Scientist: Here are the two chains, starting with the target, sigma-70 region 2 from Lachnospiraceae: MEKKSDSKLIALYQSRSEIAISETKSMYGRLIYSVAHDLLKNNSDAEECENDTYLGLWKSIPPAEPKNFKAFCLKITRNLAIKKLDYYRAEKRDFAKTIYYEDVLNEVSDLELHLSDDKESDLSQCIDEFLHRLDKKKKIIFVLRYWQLMSVKEITEECGMSKSQVETILCRIRKQLRNWLIERKFYHE
And the starting design, a 66-residue minibinder: GLSEEEEVARLMKVLRRQFAGEPDNLEIIELLPDGIPPTPEQEKKKKRVMKENLRVARYALAEILQ

Backbone model:
């Protein structure tokens, strides 16, 4: 079902049909908004990010020929949301936005405030080592949840797993990662 | 219900779908579930991919570290 619908959507973009945008919104708009909102924590920013996603698709296809249209949409959404967060960080002197993002960044501040190129490489290697120690099912679920920002609901629906099963796995991964980062001095309680 | 092998197979299909528009990411991420070591050429690509994916996950890490 999704693969056939995705092929039709891609063809609409390739033929420069303006219906492509409305069809993308109908099929994926709530998902796109949810991913943007999980990152931005702001309704207006999430709406803007959703709209920018459609523009990004329009400009990217053609020449892009994504084999997984849904994944392509969410990559664009994720990158736009991260770009907006990076913009807010550069404007941290904006009082209202600075307070909001400082609260989020303080929860991961040791991971970010000390990140030179060498520190980022060390953290990336540390996370990579952690992932390799997980069993195969946990590895995939981690990547879907935290690299691709799929919600628990999306993972249950797409993978045929129960909500309880996915939540239990993620809870265990979070505890393991927390302990791993503490042991390696990337995070302090 | 599904066997563990069937669950992993479905998860792998979803993983490939999510990364399908990102061939460099997909190439590197596909190595991860089975622990396949990267080739020397892939090591350079892996470092870039992992840094980019860590940047994206950074804003979600608050959930992980709560």
């Amino acid at each position: 079902m999704e693969k056939k619908s995705d092929s039709k959507l891609i063809a609409l973009y390739q033929s420069r049909s303006e219906i492509a945008i409305s069809e993308t919104k109908s099929m994926y708009g709530r998902l796109i908004y949810s991913v943007a909102h999980d990152l931005l924590k702001n309704n207006s920013d999430a709406e803007e990010c959703e709209n920018d996603t459609y523009l990004g698709l329009w400009k990217s296809i053609p020449p892009a020929e994504p084999k997984n249209f849904k994944a392509f949409c969410l990559k664009i959404t994720r990158n736009l949301a991260i770009k907006k967060l990076d913009y807010y960080r550069a404007e941290k002197r904006d009082f209202a936005k600075t307070i909001y993002y400082e609260d989020v960044l303080n929860e991961v501040s040791d991971l970010e405030l000390h990140l030179s190129d060498d520190k980022e490489s060390d953290l990336s290697q540390c996370i990579d080592e952690f992932l390799h120690r997980l069993d195969k099912k946990k590895k995939i679920i981690f990547v879907l949840r935290y690299w691709q920002l799929m919600s628990v609901k999306e993972i249950t629906e797409e993978c045929g797993m129960s909500k309880s099963q996915v939540e239990t796995i993620l809870c265990r991964i979070r505890k393991q990662l927390r302990n791993w980062l503490i042991e390696r001095k990337f995070y302090h309680e | 219900g599904l066997s563990e092998e069937e669950e992993v197979a479905r998860l792998m299909k979803v993983l490939r779908r999510q990364f399908a528009g990102e061939p460099d990411n997909l190439e590197i991420i596909e190595l991860l579930p089975d622990g396949i070591p990267p080739t020397p050429e892939q090591e350079k690509k892996k470092k870039r991919v992992m840094k980019e994916n860590l940047r994206v996950a950074r804003y979600a890490l608050a959930e992980i570290l709560q």
What does the site look like?

Colleague: It is mostly helical. The target offers a greasy, partly aromatic stretch, I140, V143, L144, Y146 and W147, flanked by lysines K136, K137 and K139 and by acids such as E120, D128 and E158. The binder meets it with three helices. Helix 1 lays L11, M12, L15 and F19 along the greasy stretch, short helix 2 brings L32, P33 and D34 to the lysines, and helix 3 runs from K46 to L65. All of this, contacts and outcomes alike, is likely but unverified, since it comes from a structural model and not from measurement.

Scientist: The first candidate pairs two substitutions, F19->L in helix 1 and V56->Q in helix 3. How does it fare?

Colleague: Predicted affinity is far lower, so the starting design remains the current lead. There, F19 packs against the target's V143 and Q148, and V56 against R78, I82 and L149. With both changed, the model no longer places the binder reliably, so there are no new contacts to read. The pair alone can't say which substitution is to blame.

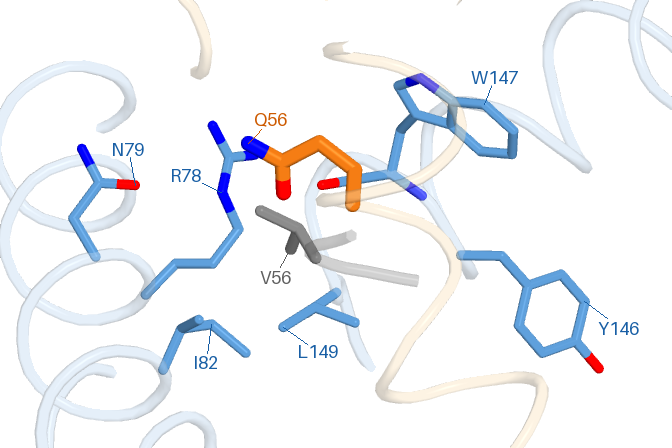
Close-up of V56->Q, laid onto the earlier design's pose, with the old side chain gray, the new one orange and target residues R78, N79, I82, Y146, W147 and L149 blue. Throughout, dashed lines are the polar contacts of just the one model drawn; the text follows the consensus of the predictions, so the two can differ.

Scientist: Then take F19->L by itself. What happens?

Colleague: The modelled interaction is still much weaker, and the lead stays. L19 keeps Q148 but loses V143. Leucine is greasy too, so the likely problem is the missing aromatic ring. This substitution is costly alone, which leaves the share of V56->Q in the previous pair unknown.

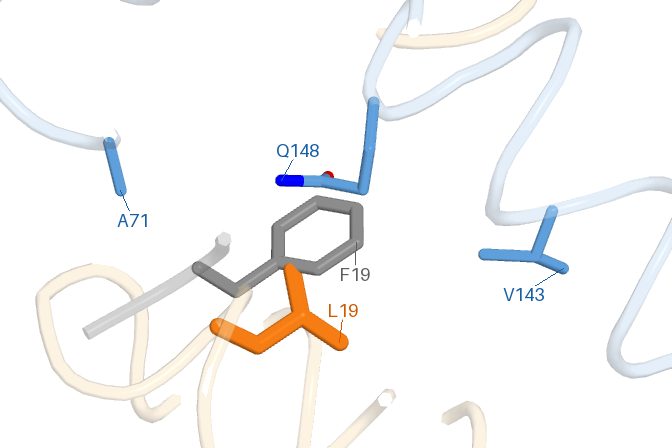
Close-up of F19->L with target residues A71, V143 and Q148.

Scientist: Next is K46->Y, near the start of helix 3. Does it matter?

Colleague: Hardly: predicted affinity is about the same, and the lead is kept. K46 forms a salt bridge with the target's D128, while Y46 only grazes D128 and H132. The model seems to put little weight on that charge pair, perhaps because it is replaceable at this spot.

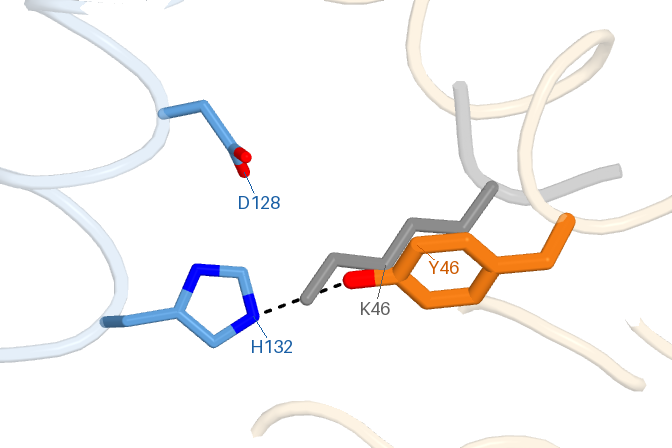
Close-up of K46->Y with target residues D128 and H132.

Scientist: What about L54->N, further along helix 3?

Colleague: This one is computed to be neutral, so it is not carried forward. L54 packs on the target's L123 and S124; N54 sits against S124 and I127 after the binder shifts slightly. Swapping a greasy side chain for a polar one might be expected to hurt, and the contacts don't explain why it doesn't.

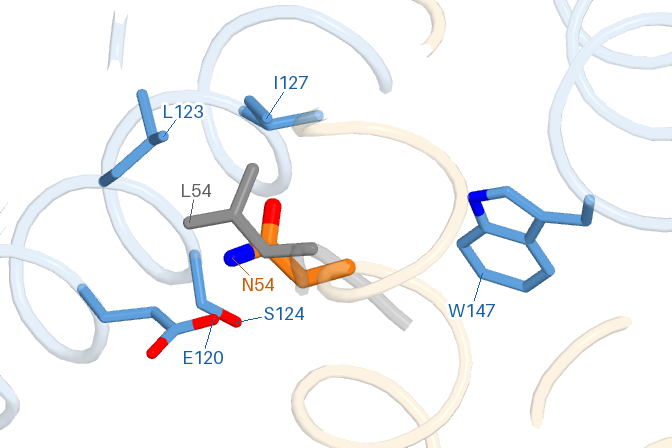
Close-up of L54->N with target residues E120, L123, S124, I127 and W147.

Scientist: Another pair: A20->L, in the loop after helix 1, with L32->K in helix 2.

Colleague: Together they are computed to be strongly unfavorable, and the lead is unchanged. A20 has no steady partner on the target, whereas L32 packs on L131, H132 and K139. The model finds no dependable placement for the double variant. A lysine at 32 would bring positive charge towards K139, a plausible cause, but the two substitutions are never separated.

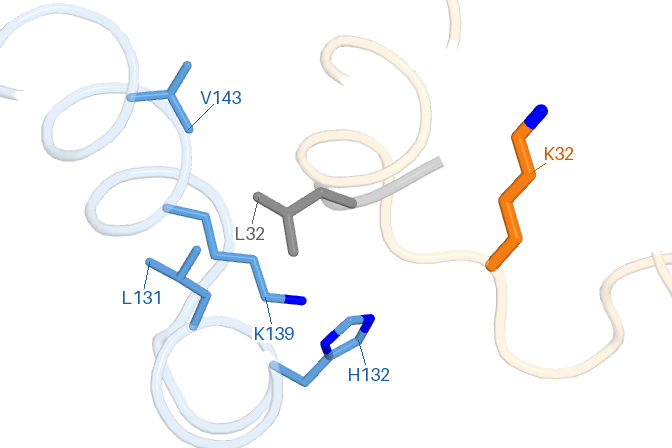
Close-up of L32->K, laid onto the earlier design's pose, with target residues L131, H132, K139 and V143.

Scientist: Now K51->A in helix 3. What does trimming that lysine do?

Colleague: It is expected to hurt, by a clear but not drastic margin, so the lead stands. K51 only brushes the target's E120 and S124, and A51 brushes S124 alone. Losing a positive charge near acidic E120 may contribute, though such light contacts explain little.

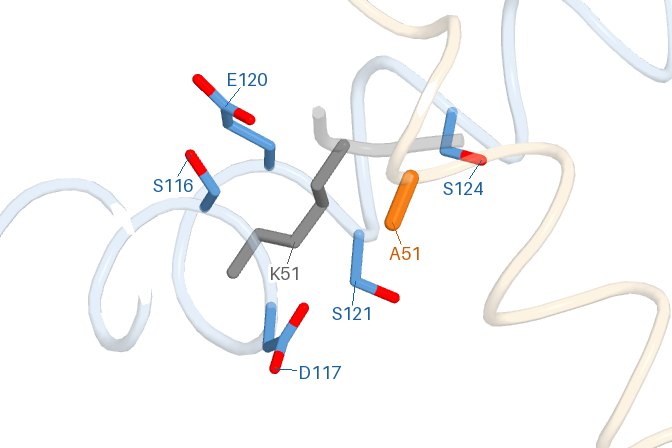
Close-up of K51->A with target residues S116, D117, E120, S121 and S124.

Scientist: And R58->G, also in helix 3?

Colleague: Predicted affinity is lower, and the lead holds. R58 forms salt bridges with the target's E112 and E120, despite having R89, another positive charge, nearby. G58 has no side chain to replace them and merely grazes V104. The lost charge pairing is the likeliest reason.

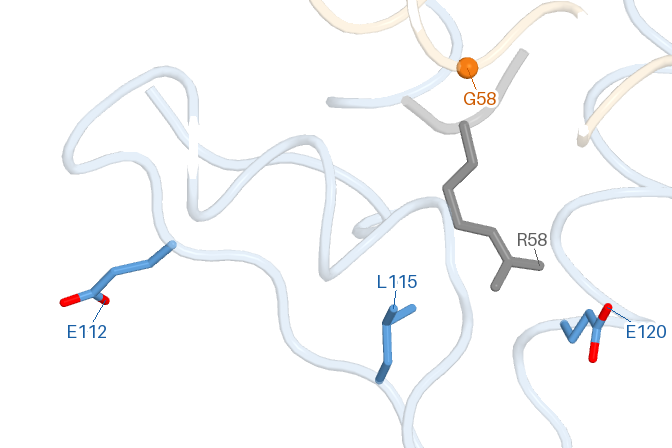
Close-up of R58->G with target residues E112, L115 and E120.

Scientist: The next candidate combines M12->E in helix 1 with Y59->R in helix 3.

Colleague: The modelled interaction gets far weaker, so neither is adopted. M12 packs on the target's I140; E12 turns to K136 and gains a salt bridge. Y59 packs on I82 and L85, while R59 moves to Y146. Elsewhere, L32 loses L131, H132 and K139. Two greasy contacts giving way to charged side chains probably costs more than one new salt bridge repays, but the pair hides each share.

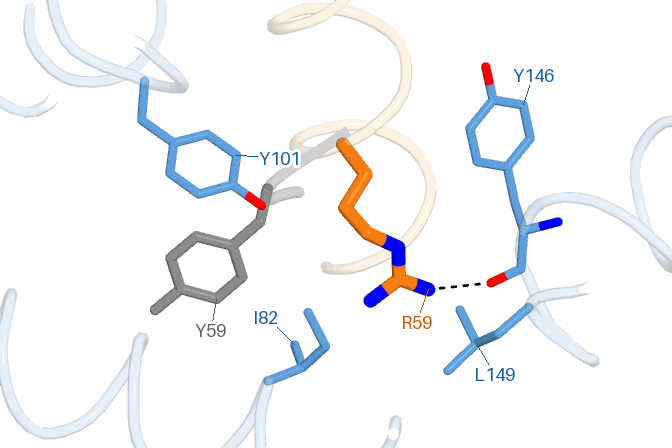
Close-up of Y59->R, with the old binder laid onto the new pose, and target residues I82, Y101, Y146 and L149.

Scientist: What if R17 in helix 1 becomes methionine, R17->M?

Colleague: No real change in predicted affinity, and the lead keeps its arginine. R17 packs on the target's N68 and forms a salt bridge with E158. M17 gives up that bridge but packs on A64, E65, P66 and F72 as well as E158. Greasy contact appears to make up for the lost charge pair.

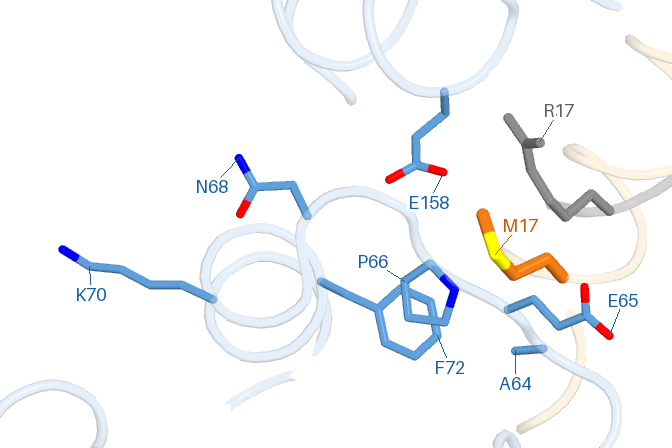
Close-up of R17->M with target residues A64, E65, P66, N68, K70, F72 and E158.

Scientist: And E4->K, near the start of helix 1?

Colleague: It is computed to be highly unfavorable, and the lead is retained. E4 lies only lightly against the target's K137, and K4 has no lasting partner. Reversing the charge close to a lysine is a reasonable suspect. E7, one turn along, also loses its hydrogen bond to Q165.

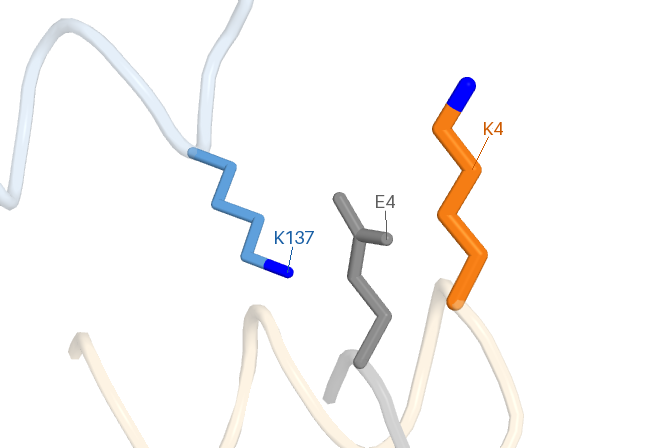
Close-up of E4->K with target residue K137.

Scientist: Back to position 19, this time with F19->V. Does a smaller, branched side chain do the job?

Colleague: It is expected to hurt badly, so phenylalanine stays in the lead. F19's packing on V143 and Q148 has no reliable replacement, because the model can't settle the binder on the target. Valine, like leucine, is greasy but lacks the ring, so both results fit a need for an aromatic here.

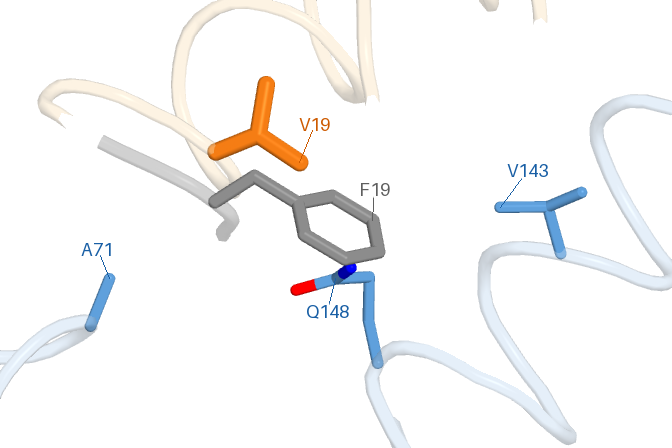
Close-up of F19->V with target residues A71, V143 and Q148.

Scientist: Next, P33->E in helix 2 together with E63->R in helix 3.

Colleague: Predicted affinity drops sharply, and the lead is untouched. P33 packs on the target's K136 and I140. E33 gains a salt bridge with K136 but leaves I140, and neighboring D34 loses its own bridge to K136. So the new charge pair may simply replace an old one. E63 lies lightly by R145 and R174, whereas R63 grazes D38, L39 and E107. The blame can't be divided.

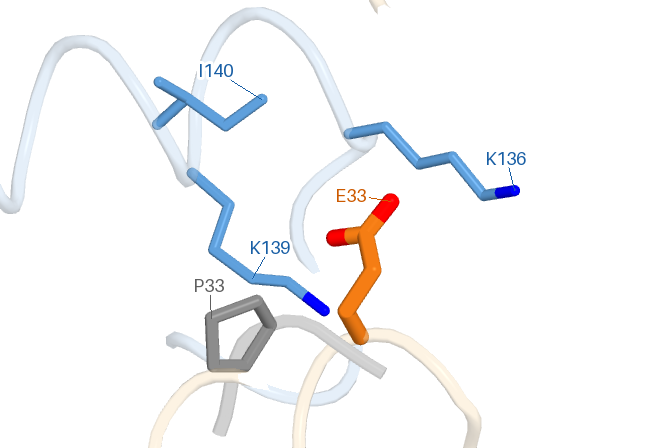
Close-up of P33->E with target residues K136, K139 and I140.

Scientist: Position 33 again, now P33->I, alongside V56->T in helix 3.

Colleague: Predicted affinity is higher, and both substitutions go into the current lead. I33 holds K136 and I140 and adds K139, so a larger greasy side chain plausibly helps. T56 keeps L149 but drops R78 and I82. F19 also reaches W147, while R55 loses its salt bridge with D86. Which substitution earns the gain is not resolved.

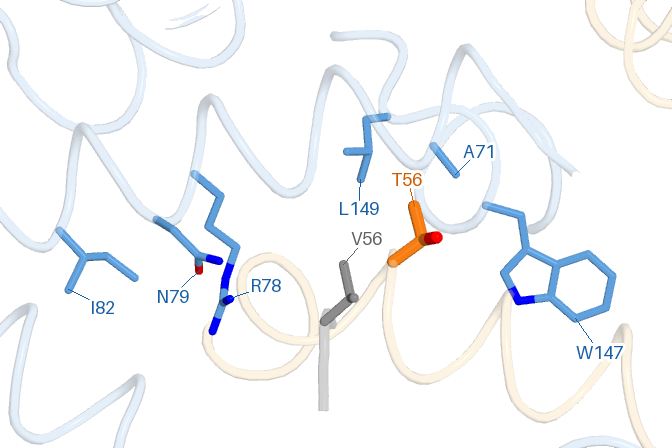
Close-up of V56->T with target residues A71, R78, N79, I82, W147 and L149.

Scientist: On that new lead, what does K46->N do?

Colleague: Almost nothing: it is computed to be neutral and isn't kept. The salt bridge from K46 to D128 disappears, and N46 finds no steady partner. As with tyrosine here, losing the charge pair carries no visible penalty.

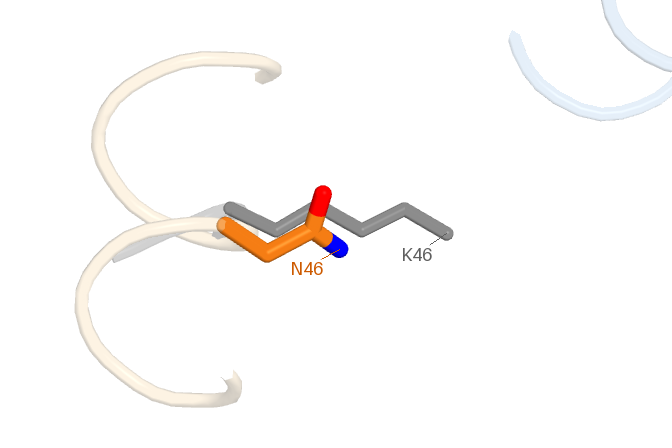
Close-up of K46->N, with the old binder laid onto the new pose and no target residue close enough to be drawn.

Scientist: Then R10->M in helix 1 with E63->D in helix 3?

Colleague: The modelled interaction is about as strong as before, so the lead keeps R10 and E63. Both R10 and M10 pack on the target's C159. E63 bridges R145 and R174 in this lead; the shorter D63 holds only R145. Keeping the negative charge may soften that loss, though one substitution could also be masking the other.

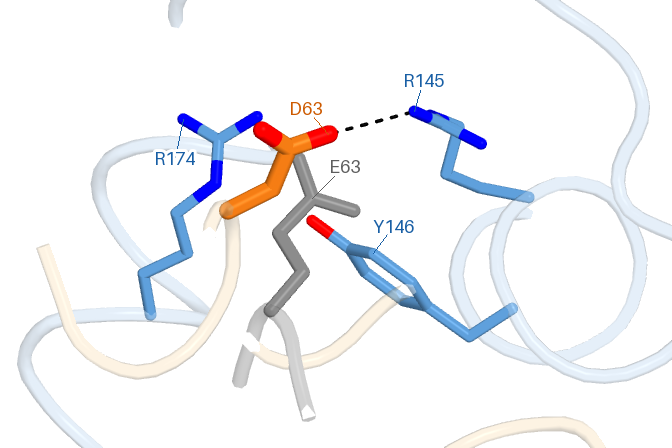
Close-up of E63->D with target residues R145, Y146 and R174.

Scientist: And A57->M, in the middle of helix 3?

Colleague: It is expected to help, clearly, and it joins the lead. A57 packs only on the target's Y146, while M57 reaches I127, F142, Y146 and W147. A longer greasy side chain among greasy and aromatic residues is the likely reason, and here the substitution stands alone, so the predicted gain is its own.

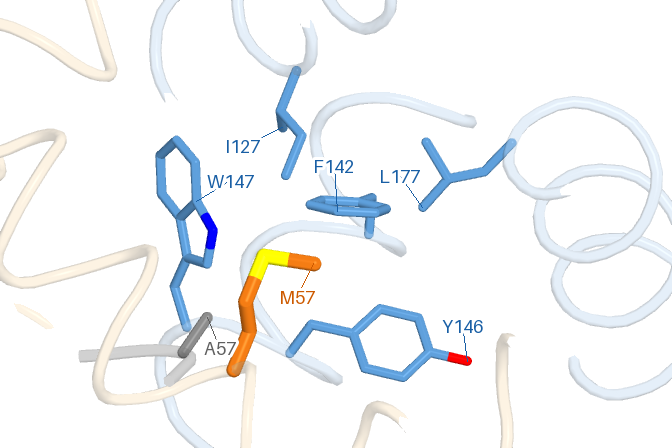
Close-up of A57->M with target residues I127, F142, Y146, W147 and L177.

Scientist: So where does the design end up?

Colleague: The best candidate overall is the starting design plus P33->I, V56->T and A57->M, with a predicted affinity higher than the start's. Its sequence: GLSEEEEVARLMKVLRRQFAGEPDNLEIIELLIDGIPPTPEQEKKKKRVMKENLRTMRYALAEILQ

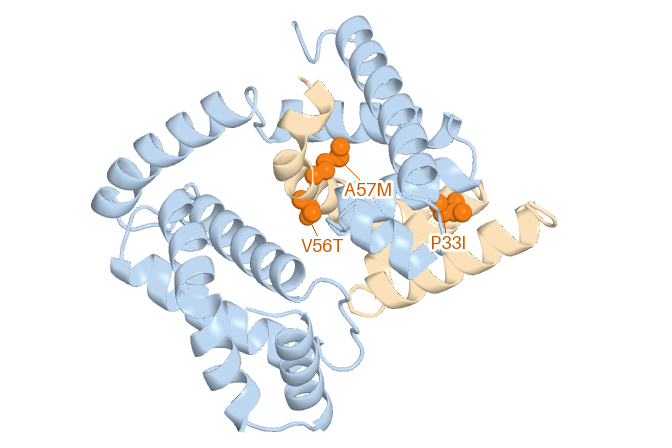
The whole final complex, target pale blue and binder pale orange, with the side chains that differ from the start as orange spheres.

Scientist: What does this target want from a binder?

Colleague: The predictions favor a greasy core with matched charges around it. Position 19 needs an aromatic: phenylalanine sits by V143, W147 and Q148, and neither leucine nor valine replaces it. Position 57 favors a long greasy side chain such as methionine, reaching I127, F142, Y146 and W147. Isoleucine at 33 looks suitable beside K136, K139 and I140, and threonine is acceptable at 56, but those two arrived together, so their credit is shared.

Around the rim, R58 should stay to pair with E112 and E120, and K51 is better kept than cut to alanine. An acid at 4 suits nearby K137 better than a lysine does. Positions 17, 46 and 54 look tolerant: methionine at 17, tyrosine or asparagine at 46 and asparagine at 54 change little.

The things to avoid are shrinking F19, reversing charge beside the lysines, and trading greasy contacts for a lone salt bridge. That last warning, like the case for keeping L32, M12 and Y59 greasy, rests on paired substitutions and stays tentative.